# Editing a Nanobody Against a STAS Domain Protein from Streptomyces

The target is a STAS domain protein from Streptomyces, and the binder is a nanobody of 120 residues.

Target sequence: MTTHPEQHLQLTTVDTQDSVHIDIRGDLDYLSADALVEEATAQLTERPALTDLHLGCSGLEAIDSMGLSALLMIHRHTSVAGVRLHLDDRPGTLDRILHLTGTLEYLTSSPPSRTTQLMNDNAPASRPTRLDSNT

Starting nanobody: QVQLQESGGGLVQPGGSLRLSCAASGSSISRYLVGWYRQDPGKGRELVALIDIFGNPFYAGSVKGRFTISRDNAKNTVYLEMSSLKPEDTAVYYCNAFVFTSSGDPSDFWGQGTQVTVSS

Computed backbone of the complex, before any changes:
Amino acid sequence: MTTHPEQHLQLTTVDTQDSVHIDIRGDLDYLSADALVEEATAQLTERPALTDLHLGCSGLEAIDSMGLSALLMIHRHTSVAGVRLHLDDRPGTLDRILHLTGTLEYLTSSPPSRTTQLMNDNAPASRPTRLDSNT
Amino acid sequence: QVQLQESGGGLVQPGGSLRLSCAASGSSISRYLVGWYRQDPGKGRELVALIDIFGNPFYAGSVKGRFTISRDNAKNTVYLEMSSLKPEDTAVYYCNAFVFTSSGDPSDFWGQGTQVTVSS
């Protein structure tokens, strides 16, 4: 009775080929935000060929500023790794927070070209530009 | 209830630097996630930089490496240090502070804005 595990947040990770899905259930807050960041970071490290990381948000019940910071941090990590982040099945409360903070486009936009840079860049090697000035 | 006042805007030449301040009163800024936003006339506000309650900064791609957001909770102020300024950075800059309620609904508070003009 006095011994309760911390079931504040449940994470279920399933991998498929080029993708990893982390389903989130419960509250994403001070007590739980680090666990989500650690799980997402571990998946990025363990799977260098990963192209897509999906956070399933349908079970998300509450989020605070720590939870938002966790999502922003995860997006930073996926962008550095060249991995597209997906926030699947976002509840309306999450959408409102992302809209109000102006972070929705930031968190859901594609980074510039996620295609592996296997192509030769045949663009001419232009030297750095002259500063434009107006008169 | 927090009130925000931006300052530090002005006219600067390309390549110049400015430091914007977002001074808070009425409540401690330490409880808020704070962002800097900018707006051209007739357009929506775009996120420039955000700083969480622990001081972790996040930047729009267009300003990364040139702008630095910081908070000084003892002075109740959030800063945006802008360097290598370009004409494209010309805008009205606003700060906004967000707090989340117990139900998860955020409340936000805007400043009045400060003009930054980058022109030769």

Every structure and every ranking below is computed by a structure prediction model; nothing here has been measured in an assay.

## F58L

Problem: Residue 58 of the nanobody, in CDR2, is a phenylalanine. What happens if leucine takes its place, still hydrophobic but smaller and without the ring?

Solution: The F58L variant ranks lower than the starting design, which stays the incumbent. Phe58 lies against Leu72, Met73 and Arg76 on a target helix. Leu58 keeps Leu72 and picks up the target's Tyr106, but loses Met73 and Arg76. The pose also shifts, and the binder's Asp52 drops its hydrogen bond to the target's Ser69. The smaller side chain probably covers less of the helix.

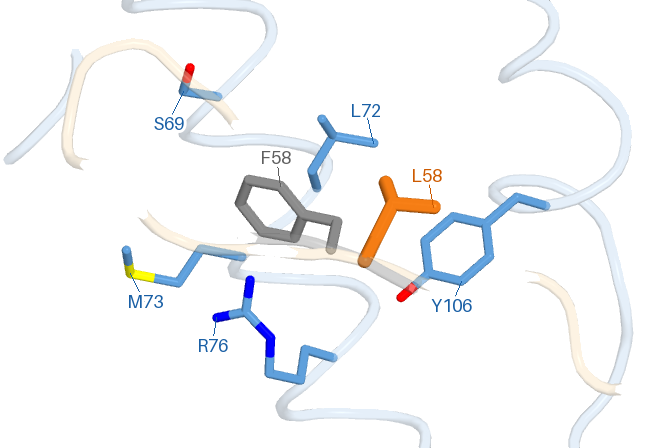
Close-up of F58L, with the old side chain in gray, the new one in orange and the target's Leu72, Met73, Arg76 and Tyr106 in blue. In every panel, a dashed line is a polar contact in that particular model; the text counts only contacts that most of the models share.

## L50R, F58R and F98V

Problem: Three replacements arrive together. L50R and F58R each put a positive charge in CDR2, while F98V trims an aromatic side chain in CDR3 to a small aliphatic one. Can the interface take all three?

Solution: Predicted affinity decreases sharply, and the starting design remains the incumbent. There, Leu50 only grazes the target's Leu72 and Thr103, Phe58 covers Leu72, Met73 and Arg76, and Phe98 sits against Leu100 and Thr101. The model finds no reliable placement for the variant, so there are no new contacts to compare. One likely factor is that Arg58 would bring a positive charge to the target's own Arg76, though the three replacements can't be separated.

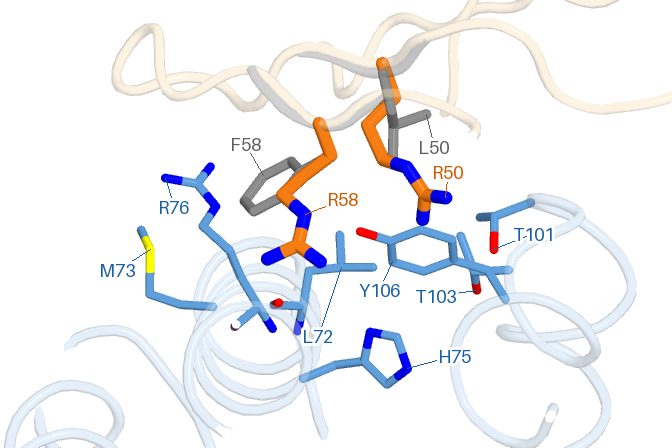
Close-up of L50R and F58R, with the variant laid onto the earlier design's pose near the target's Leu72, Arg76 and Thr103.

## V99L

Problem: Val99 is in CDR3, between two phenylalanines. Does a slightly larger hydrophobic side chain, leucine, change anything?

Solution: V99L comes out ahead in the prediction and becomes the new incumbent. Neither Val99 nor Leu99 makes a steady contact with the target, although the pose shifts. The contacts therefore don't explain the gain. An indirect effect, through the loop itself, is possible but not shown.

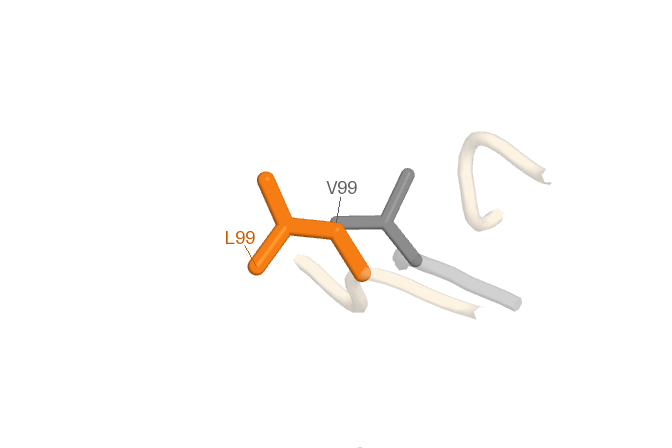
Close-up of V99L, where no target residue is close enough to be drawn.

## L33M, G55S and P57A

Problem: Now one replacement in CDR1, L33M, joins two in CDR2, G55S and P57A. Methionine is longer and more flexible than leucine, serine adds a small polar group, and alanine removes proline's ring. How does the trio compare with the V99L design?

Solution: The trio is predicted to boost binding, and all three replacements are carried forward. Leu33 touches the target's Ser65, Leu68 and Ser69 only lightly, whereas Met33 settles firmly against Ser65 and Leu68. Position 55 has no steady contact before or after, and residue 57 keeps its backbone hydrogen bond to the target's Arg76. Methionine's extra reach may help, but no variant tests it alone.

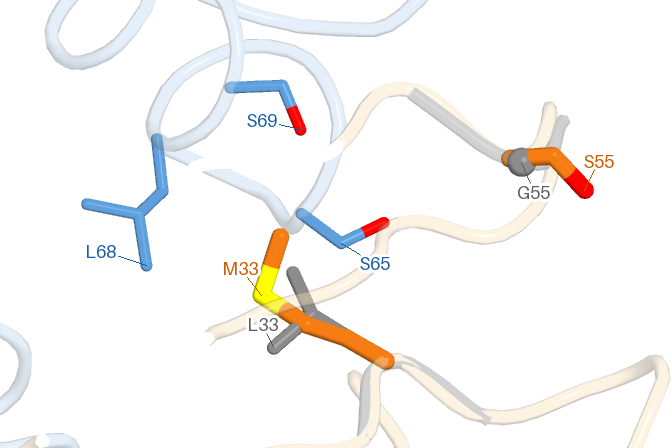
Close-up of L33M and G55S, with the old binder laid onto the new pose near the target's Ser65, Leu68 and Ser69.

## Y59W, F98Q and D105G

Problem: Y59W swaps one aromatic side chain for a larger one in CDR2. In CDR3, F98Q exchanges an aromatic ring for a polar chain, and D105G removes a negative charge. Does the incumbent tolerate the set?

Solution: No; this variant ranks far lower, and the incumbent stays. In the incumbent, Tyr59 brushes the target's Tyr106, Phe98 covers Leu100 and Thr101, and Asp105 forms a salt bridge with Arg96. The variant has no dependable predicted pose, so its own contacts can't be read. Losing both a hydrophobic side chain and a charge pair would plausibly hurt, but the shares are unknown.

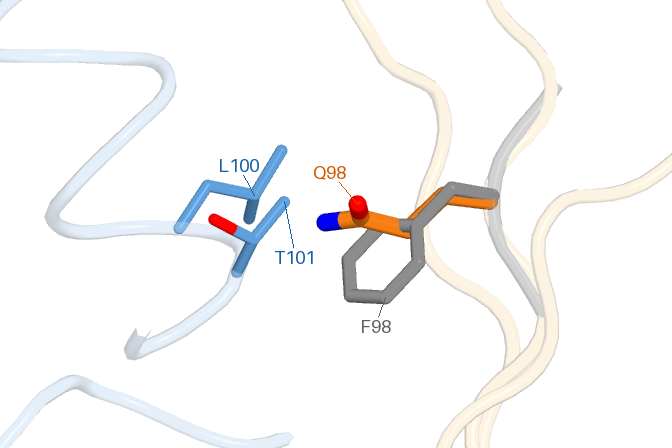
Close-up of F98Q, with the variant laid onto the earlier design's pose near the target's Leu100 and Thr101.

## A57L, F58S and D105Y

Problem: Two neighbours in CDR2 change at once, A57L adding bulk and F58S removing it, while D105Y in CDR3 trades a charge for an aromatic ring. What is the net effect?

Solution: A large predicted loss, with the incumbent unchanged. It has a backbone hydrogen bond from Ala57 to the target's Arg76, Phe58 spread over Leu72, Met73 and Arg76, and Asp105 paired with Arg96. Once again the model can't settle on a pose. Serine is too small and polar to replace Phe58's hydrophobic cover, which may be part of the reason, but the trial doesn't isolate it.

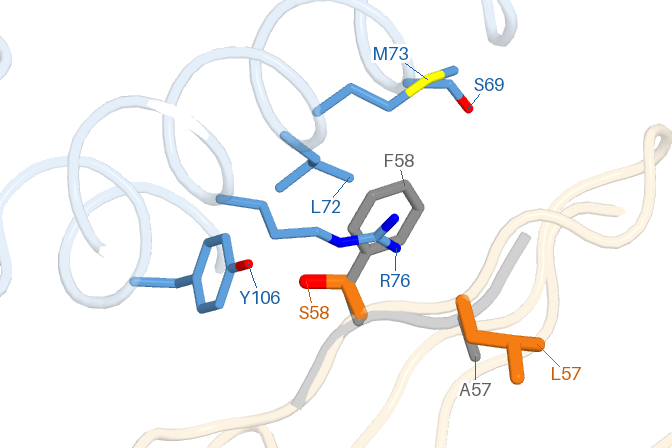
Close-up of A57L and F58S, with the variant laid onto the earlier design's pose near the target's Leu72, Met73 and Arg76.

## F58M and D108A

Problem: Methionine is hydrophobic, long and flexible. Can it stand in for Phe58 in CDR2, while D108A removes a negative charge near the end of CDR3?

Solution: The pair is predicted to diminish binding severely, and the incumbent holds. Met58 keeps the target's Leu72 but gives up Met73 and Arg76. Ala108 still rests on Leu100, as Asp108 did, and the binder's Phe100 gains contact with Leu68 as the pose shifts. The narrower cover at position 58 is a reasonable suspect, though the lost charge at 108 could also matter.

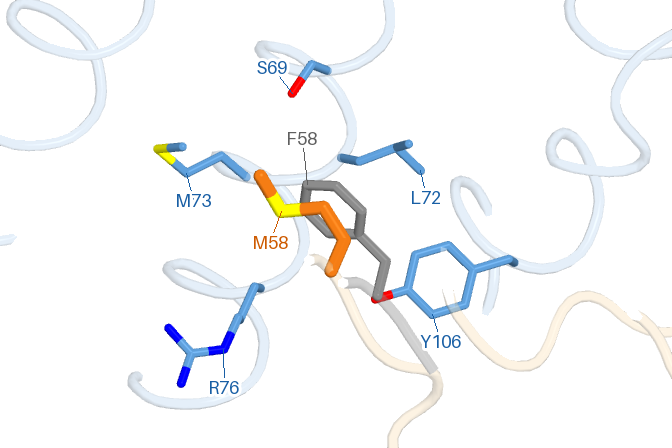
Close-up of F58M, with the target's Leu72, Met73 and Arg76 drawn.

## N56V, F100H and F109W

Problem: N56V makes a CDR2 position hydrophobic, F100H puts a more polar ring in CDR3, and F109W enlarges an aromatic residue at that loop's far end. Do they add up to an improvement?

Solution: They don't: the variant falls far behind in the prediction and the incumbent stays. Yet the contact list looks healthy. Val56 sits more firmly on the target's Met73 than Asn56 did. His100 keeps Asp64 and Ile97, and its side chain hydrogen-bonds to the backbone of Ile63, while the residue's backbone bonds to Ser65. Position 109 has no steady contact either way. These contacts don't account for so large a drop.

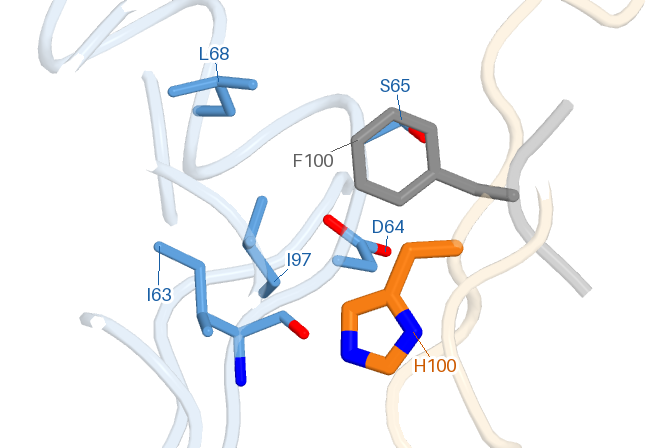
Close-up of F100H, with the target's Ile63, Asp64, Ser65 and Ile97 drawn.

## T101S and P106L

Problem: Both replacements are in CDR3. T101S is a small trim that keeps the hydroxyl, and P106L exchanges a rigid ring for a flexible hydrophobic chain. What does the loop do with them?

Solution: The variant ranks higher and becomes the new incumbent, carrying both replacements forward. Ser101 makes only light contact with the target's Ile63 and Asp64. Leu106 keeps Leu100 but leaves Ile97, and Asp105 loses its salt bridge with Arg96. In exchange, the shifted pose brings Phe58 onto Tyr106, Phe98 onto Leu68 in place of Leu100, and Phe100 onto Ile63. The added contacts of the three phenylalanines may outweigh the lost charge pair.

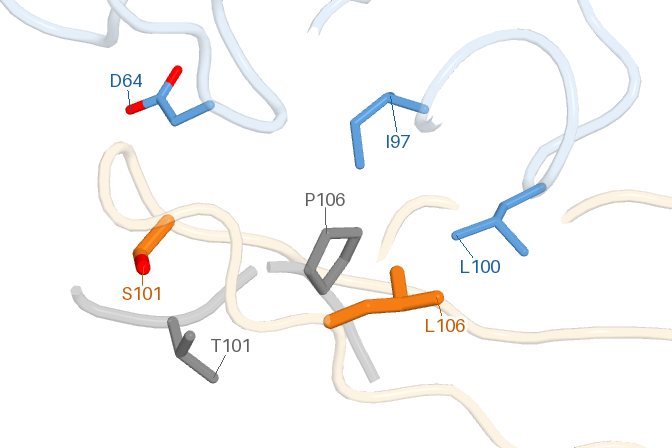
Close-up of T101S and P106L, with the target's Asp64, Ile97 and Leu100 drawn.

## N56K, F100N and L106R

Problem: This variant makes three positions more polar or charged: N56K in CDR2, and F100N and L106R in CDR3. Will the target's surface accept them?

Solution: Predicted affinity drops steeply, and the incumbent is kept. There, Asn56 touches the target's Met73, Leu106 covers Leu100, and Phe100 reaches Ile63, Asp64, Ser65, Leu68 and Ile97. The variant has no trustworthy pose. Polar and charged groups are a poor match for so many hydrophobic neighbours, which probably contributes, but the blame can't be divided.

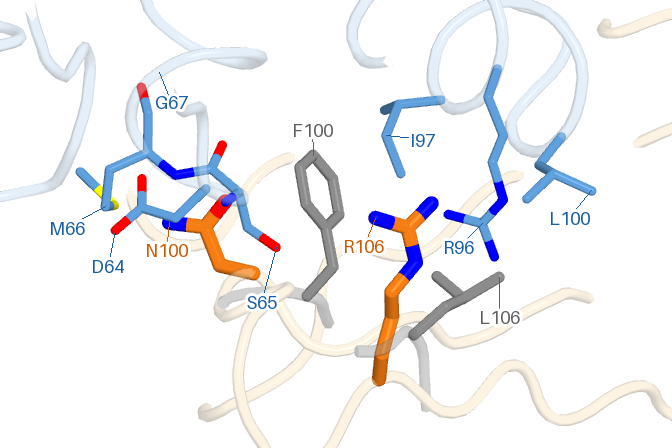
Close-up of F100N and L106R, with the variant laid onto the earlier design's pose near the target's Ser65, Arg96, Ile97 and Leu100.

## F98S

Problem: Here Phe98 in CDR3 changes alone, to serine. How much rests on that one aromatic side chain?

Solution: A great deal, by this prediction: the variant ranks far lower and the incumbent stays. Phe98 covers the target's Leu68 and Thr101, while Ser98 merely skims Ser65. Phe100 moves onto Thr101 as the pose shifts, without rescuing the ranking. Serine is small and polar, so the likely cost is hydrophobic contact.

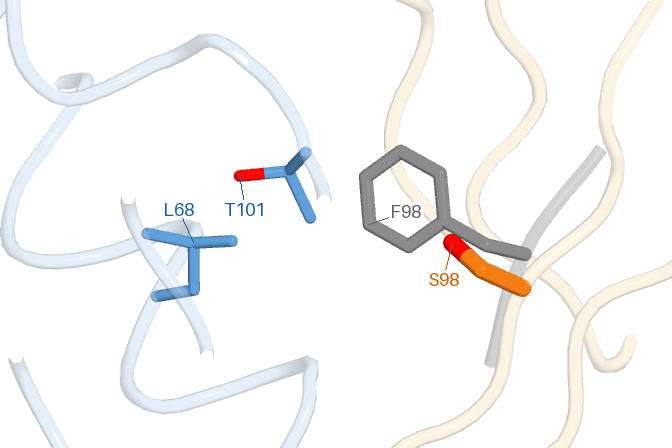
Close-up of F98S, with the target's Leu68 and Thr101 drawn.

## D52E and F98Y

Problem: Both replacements are conservative. D52E, in CDR2, keeps the charge on a longer chain, and F98Y, in CDR3, keeps the ring and adds a hydroxyl. Is similar close enough?

Solution: Apparently not, as the variant comes out far behind and the incumbent remains. Glu52 still touches the target's Ser69 but loses the hydrogen bond Asp52 made to it. Tyr98 stays on Thr101 and its side chain gains a hydrogen bond to the backbone of Leu100, but it leaves Leu68. Either loss might matter, and the pair can't be untangled.

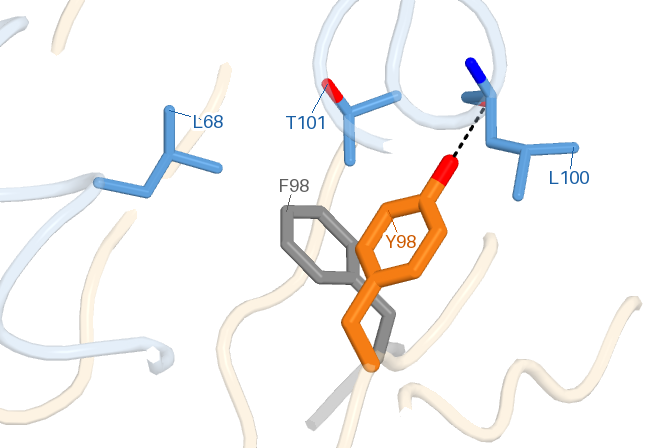
Close-up of F98Y, with the target's Leu68, Leu100 and Thr101 drawn.

## F98Q and F100L

Problem: Two CDR3 phenylalanines change together, F98Q to a polar chain and F100L to a smaller hydrophobic one. Can the loop manage without both rings?

Solution: The prediction shows a heavy loss, so the incumbent is retained. Gln98 holds the target's Thr101 but not Leu68. Leu100 keeps nearly everything Phe100 had, including the backbone hydrogen bonds to Ser65, and also misses Leu68. Elsewhere, Met33 leaves Ser65 and Ser69. Reduced hydrophobic cover around Leu68 fits the result, without showing which replacement costs more.

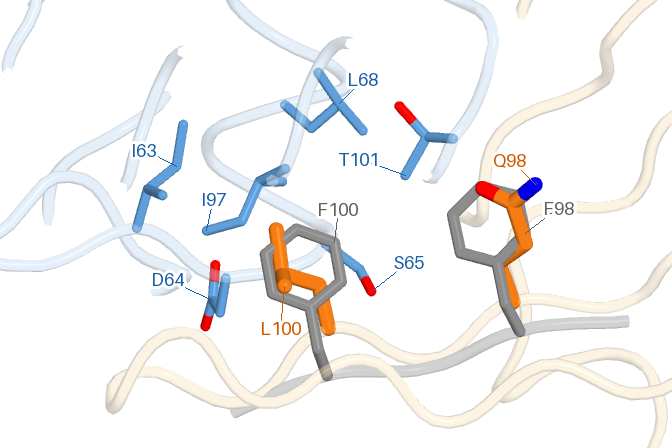
Close-up of F98Q and F100L, with the target's Ile63, Ser65, Leu68, Ile97 and Thr101 drawn.

## F58M and L99R

Problem: Methionine is placed at CDR2 position 58 in the current background, this time with L99R, which adds a positive charge in CDR3. Does the pairing work?

Solution: It ranks far below the incumbent, which stays. Met58 keeps the target's Leu72 and Tyr106 but loses Met73 and Arg76. Arg99 touches Ser65 as lightly as Leu99 did. The lost cover at position 58 is the visible change, though the new charge at 99 may carry some of the cost.

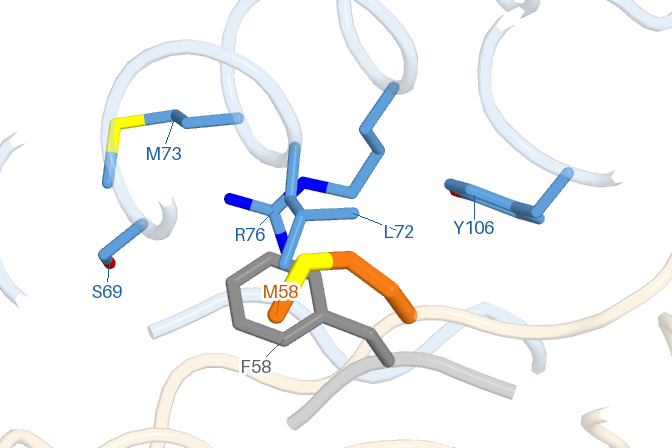
Close-up of F58M, with the target's Leu72, Met73, Arg76 and Tyr106 drawn.

## S101N

Problem: Ser101 in CDR3 becomes asparagine, a larger polar residue. Does the extra size register?

Solution: Hardly: the predicted ranking is about level, and the incumbent is kept. Both residues make the same light contact with the target's Ile63 and Asp64. The binder's Gly104 loses its backbone hydrogen bond to Arg96, evidently at little predicted cost. A side chain at the margin of the contact probably has little influence.

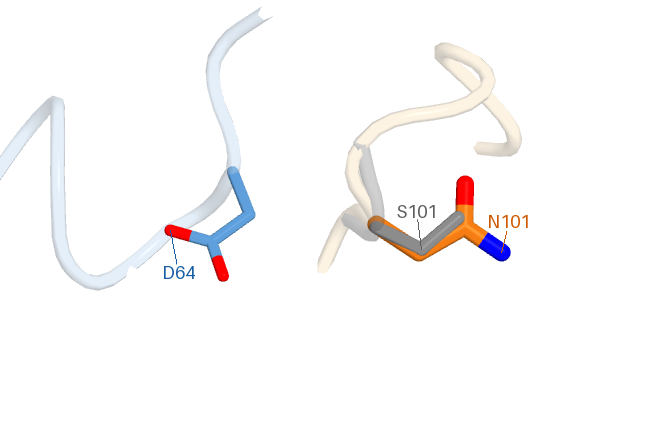
Close-up of S101N, with the target's Asp64 drawn.

## F58V, F98Y and F100E

Problem: All three key-loop phenylalanines change: F58V in CDR2, and F98Y and F100E in CDR3. Can a new charge and a hydroxyl make up for lost hydrophobic bulk?

Solution: The variant ranks far lower, leaving the incumbent in place. Val58 retains only the target's Tyr106. Tyr98 touches Ile97, Leu100 and Thr101 but not Leu68. Glu100 gains a salt bridge with Arg96 and keeps the backbone hydrogen bonds to Ser65, but loses all of Phe100's side-chain packing. The new charge pair probably doesn't repay that hydrophobic loss, although the three effects are mixed.

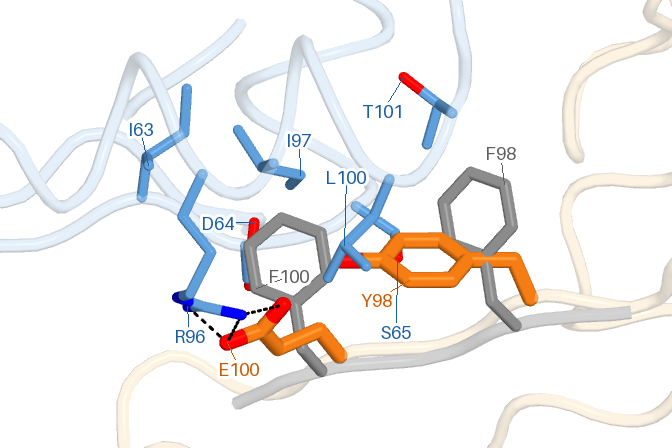
Close-up of F98Y and F100E, with the target's Ser65, Leu68, Arg96, Ile97 and Leu100 drawn.

## The Overall Best

The best design overall is the T101S and P106L variant, which also carries V99L, L33M, G55S and P57A. It is predicted to bind far better than the starting nanobody, and its modelled interface is confident.

Final nanobody: QVQLQESGGGLVQPGGSLRLSCAASGSSISRYMVGWYRQDPGKGRELVALIDIFSNAFYAGSVKGRFTISRDNAKNTVYLEMSSLKPEDTAVYYCNAFLFSSSGDLSDFWGQGTQVTVSS

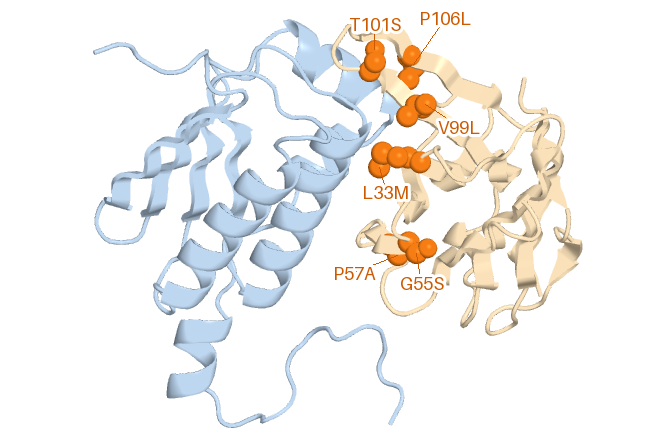
The whole final complex, with the target in pale blue, the binder in pale orange and the side chains that differ from the start as orange spheres.

## What This Target Wants from a Binder

The predictions favor a hydrophobic, largely aromatic surface, carried by binder residues Phe58, Phe98 and Phe100. Position 58 wants a broad ring over the target's Leu72, Met73 and Arg76: leucine alone is worse, and variants containing methionine, valine, serine or arginine there are far worse. Position 98 also wants phenylalanine. Serine alone is very costly, and even tyrosine fares badly, though only in combinations. At 100, histidine, asparagine, leucine and glutamate all appear in losing combinations, so phenylalanine is the safest choice, not a proven need.

Around these, methionine at 33 and leucine at 106 suit the hydrophobic patches near the target's Leu68 and Leu100, though each arrived with other replacements. Leucine at 99 helps by itself for reasons the contacts don't reveal. Asp52 is worth keeping for its hydrogen bond to the target's Ser69, a tentative lesson. The salt bridge from Asp105 to Arg96 looks dispensable, since the best design lacks it. Position 101 is tolerant of small polar residues.

What to avoid, then, is putting polar or charged side chains where the phenylalanines sit, or counting on a new hydrogen bond or salt bridge to pay for lost hydrophobic cover.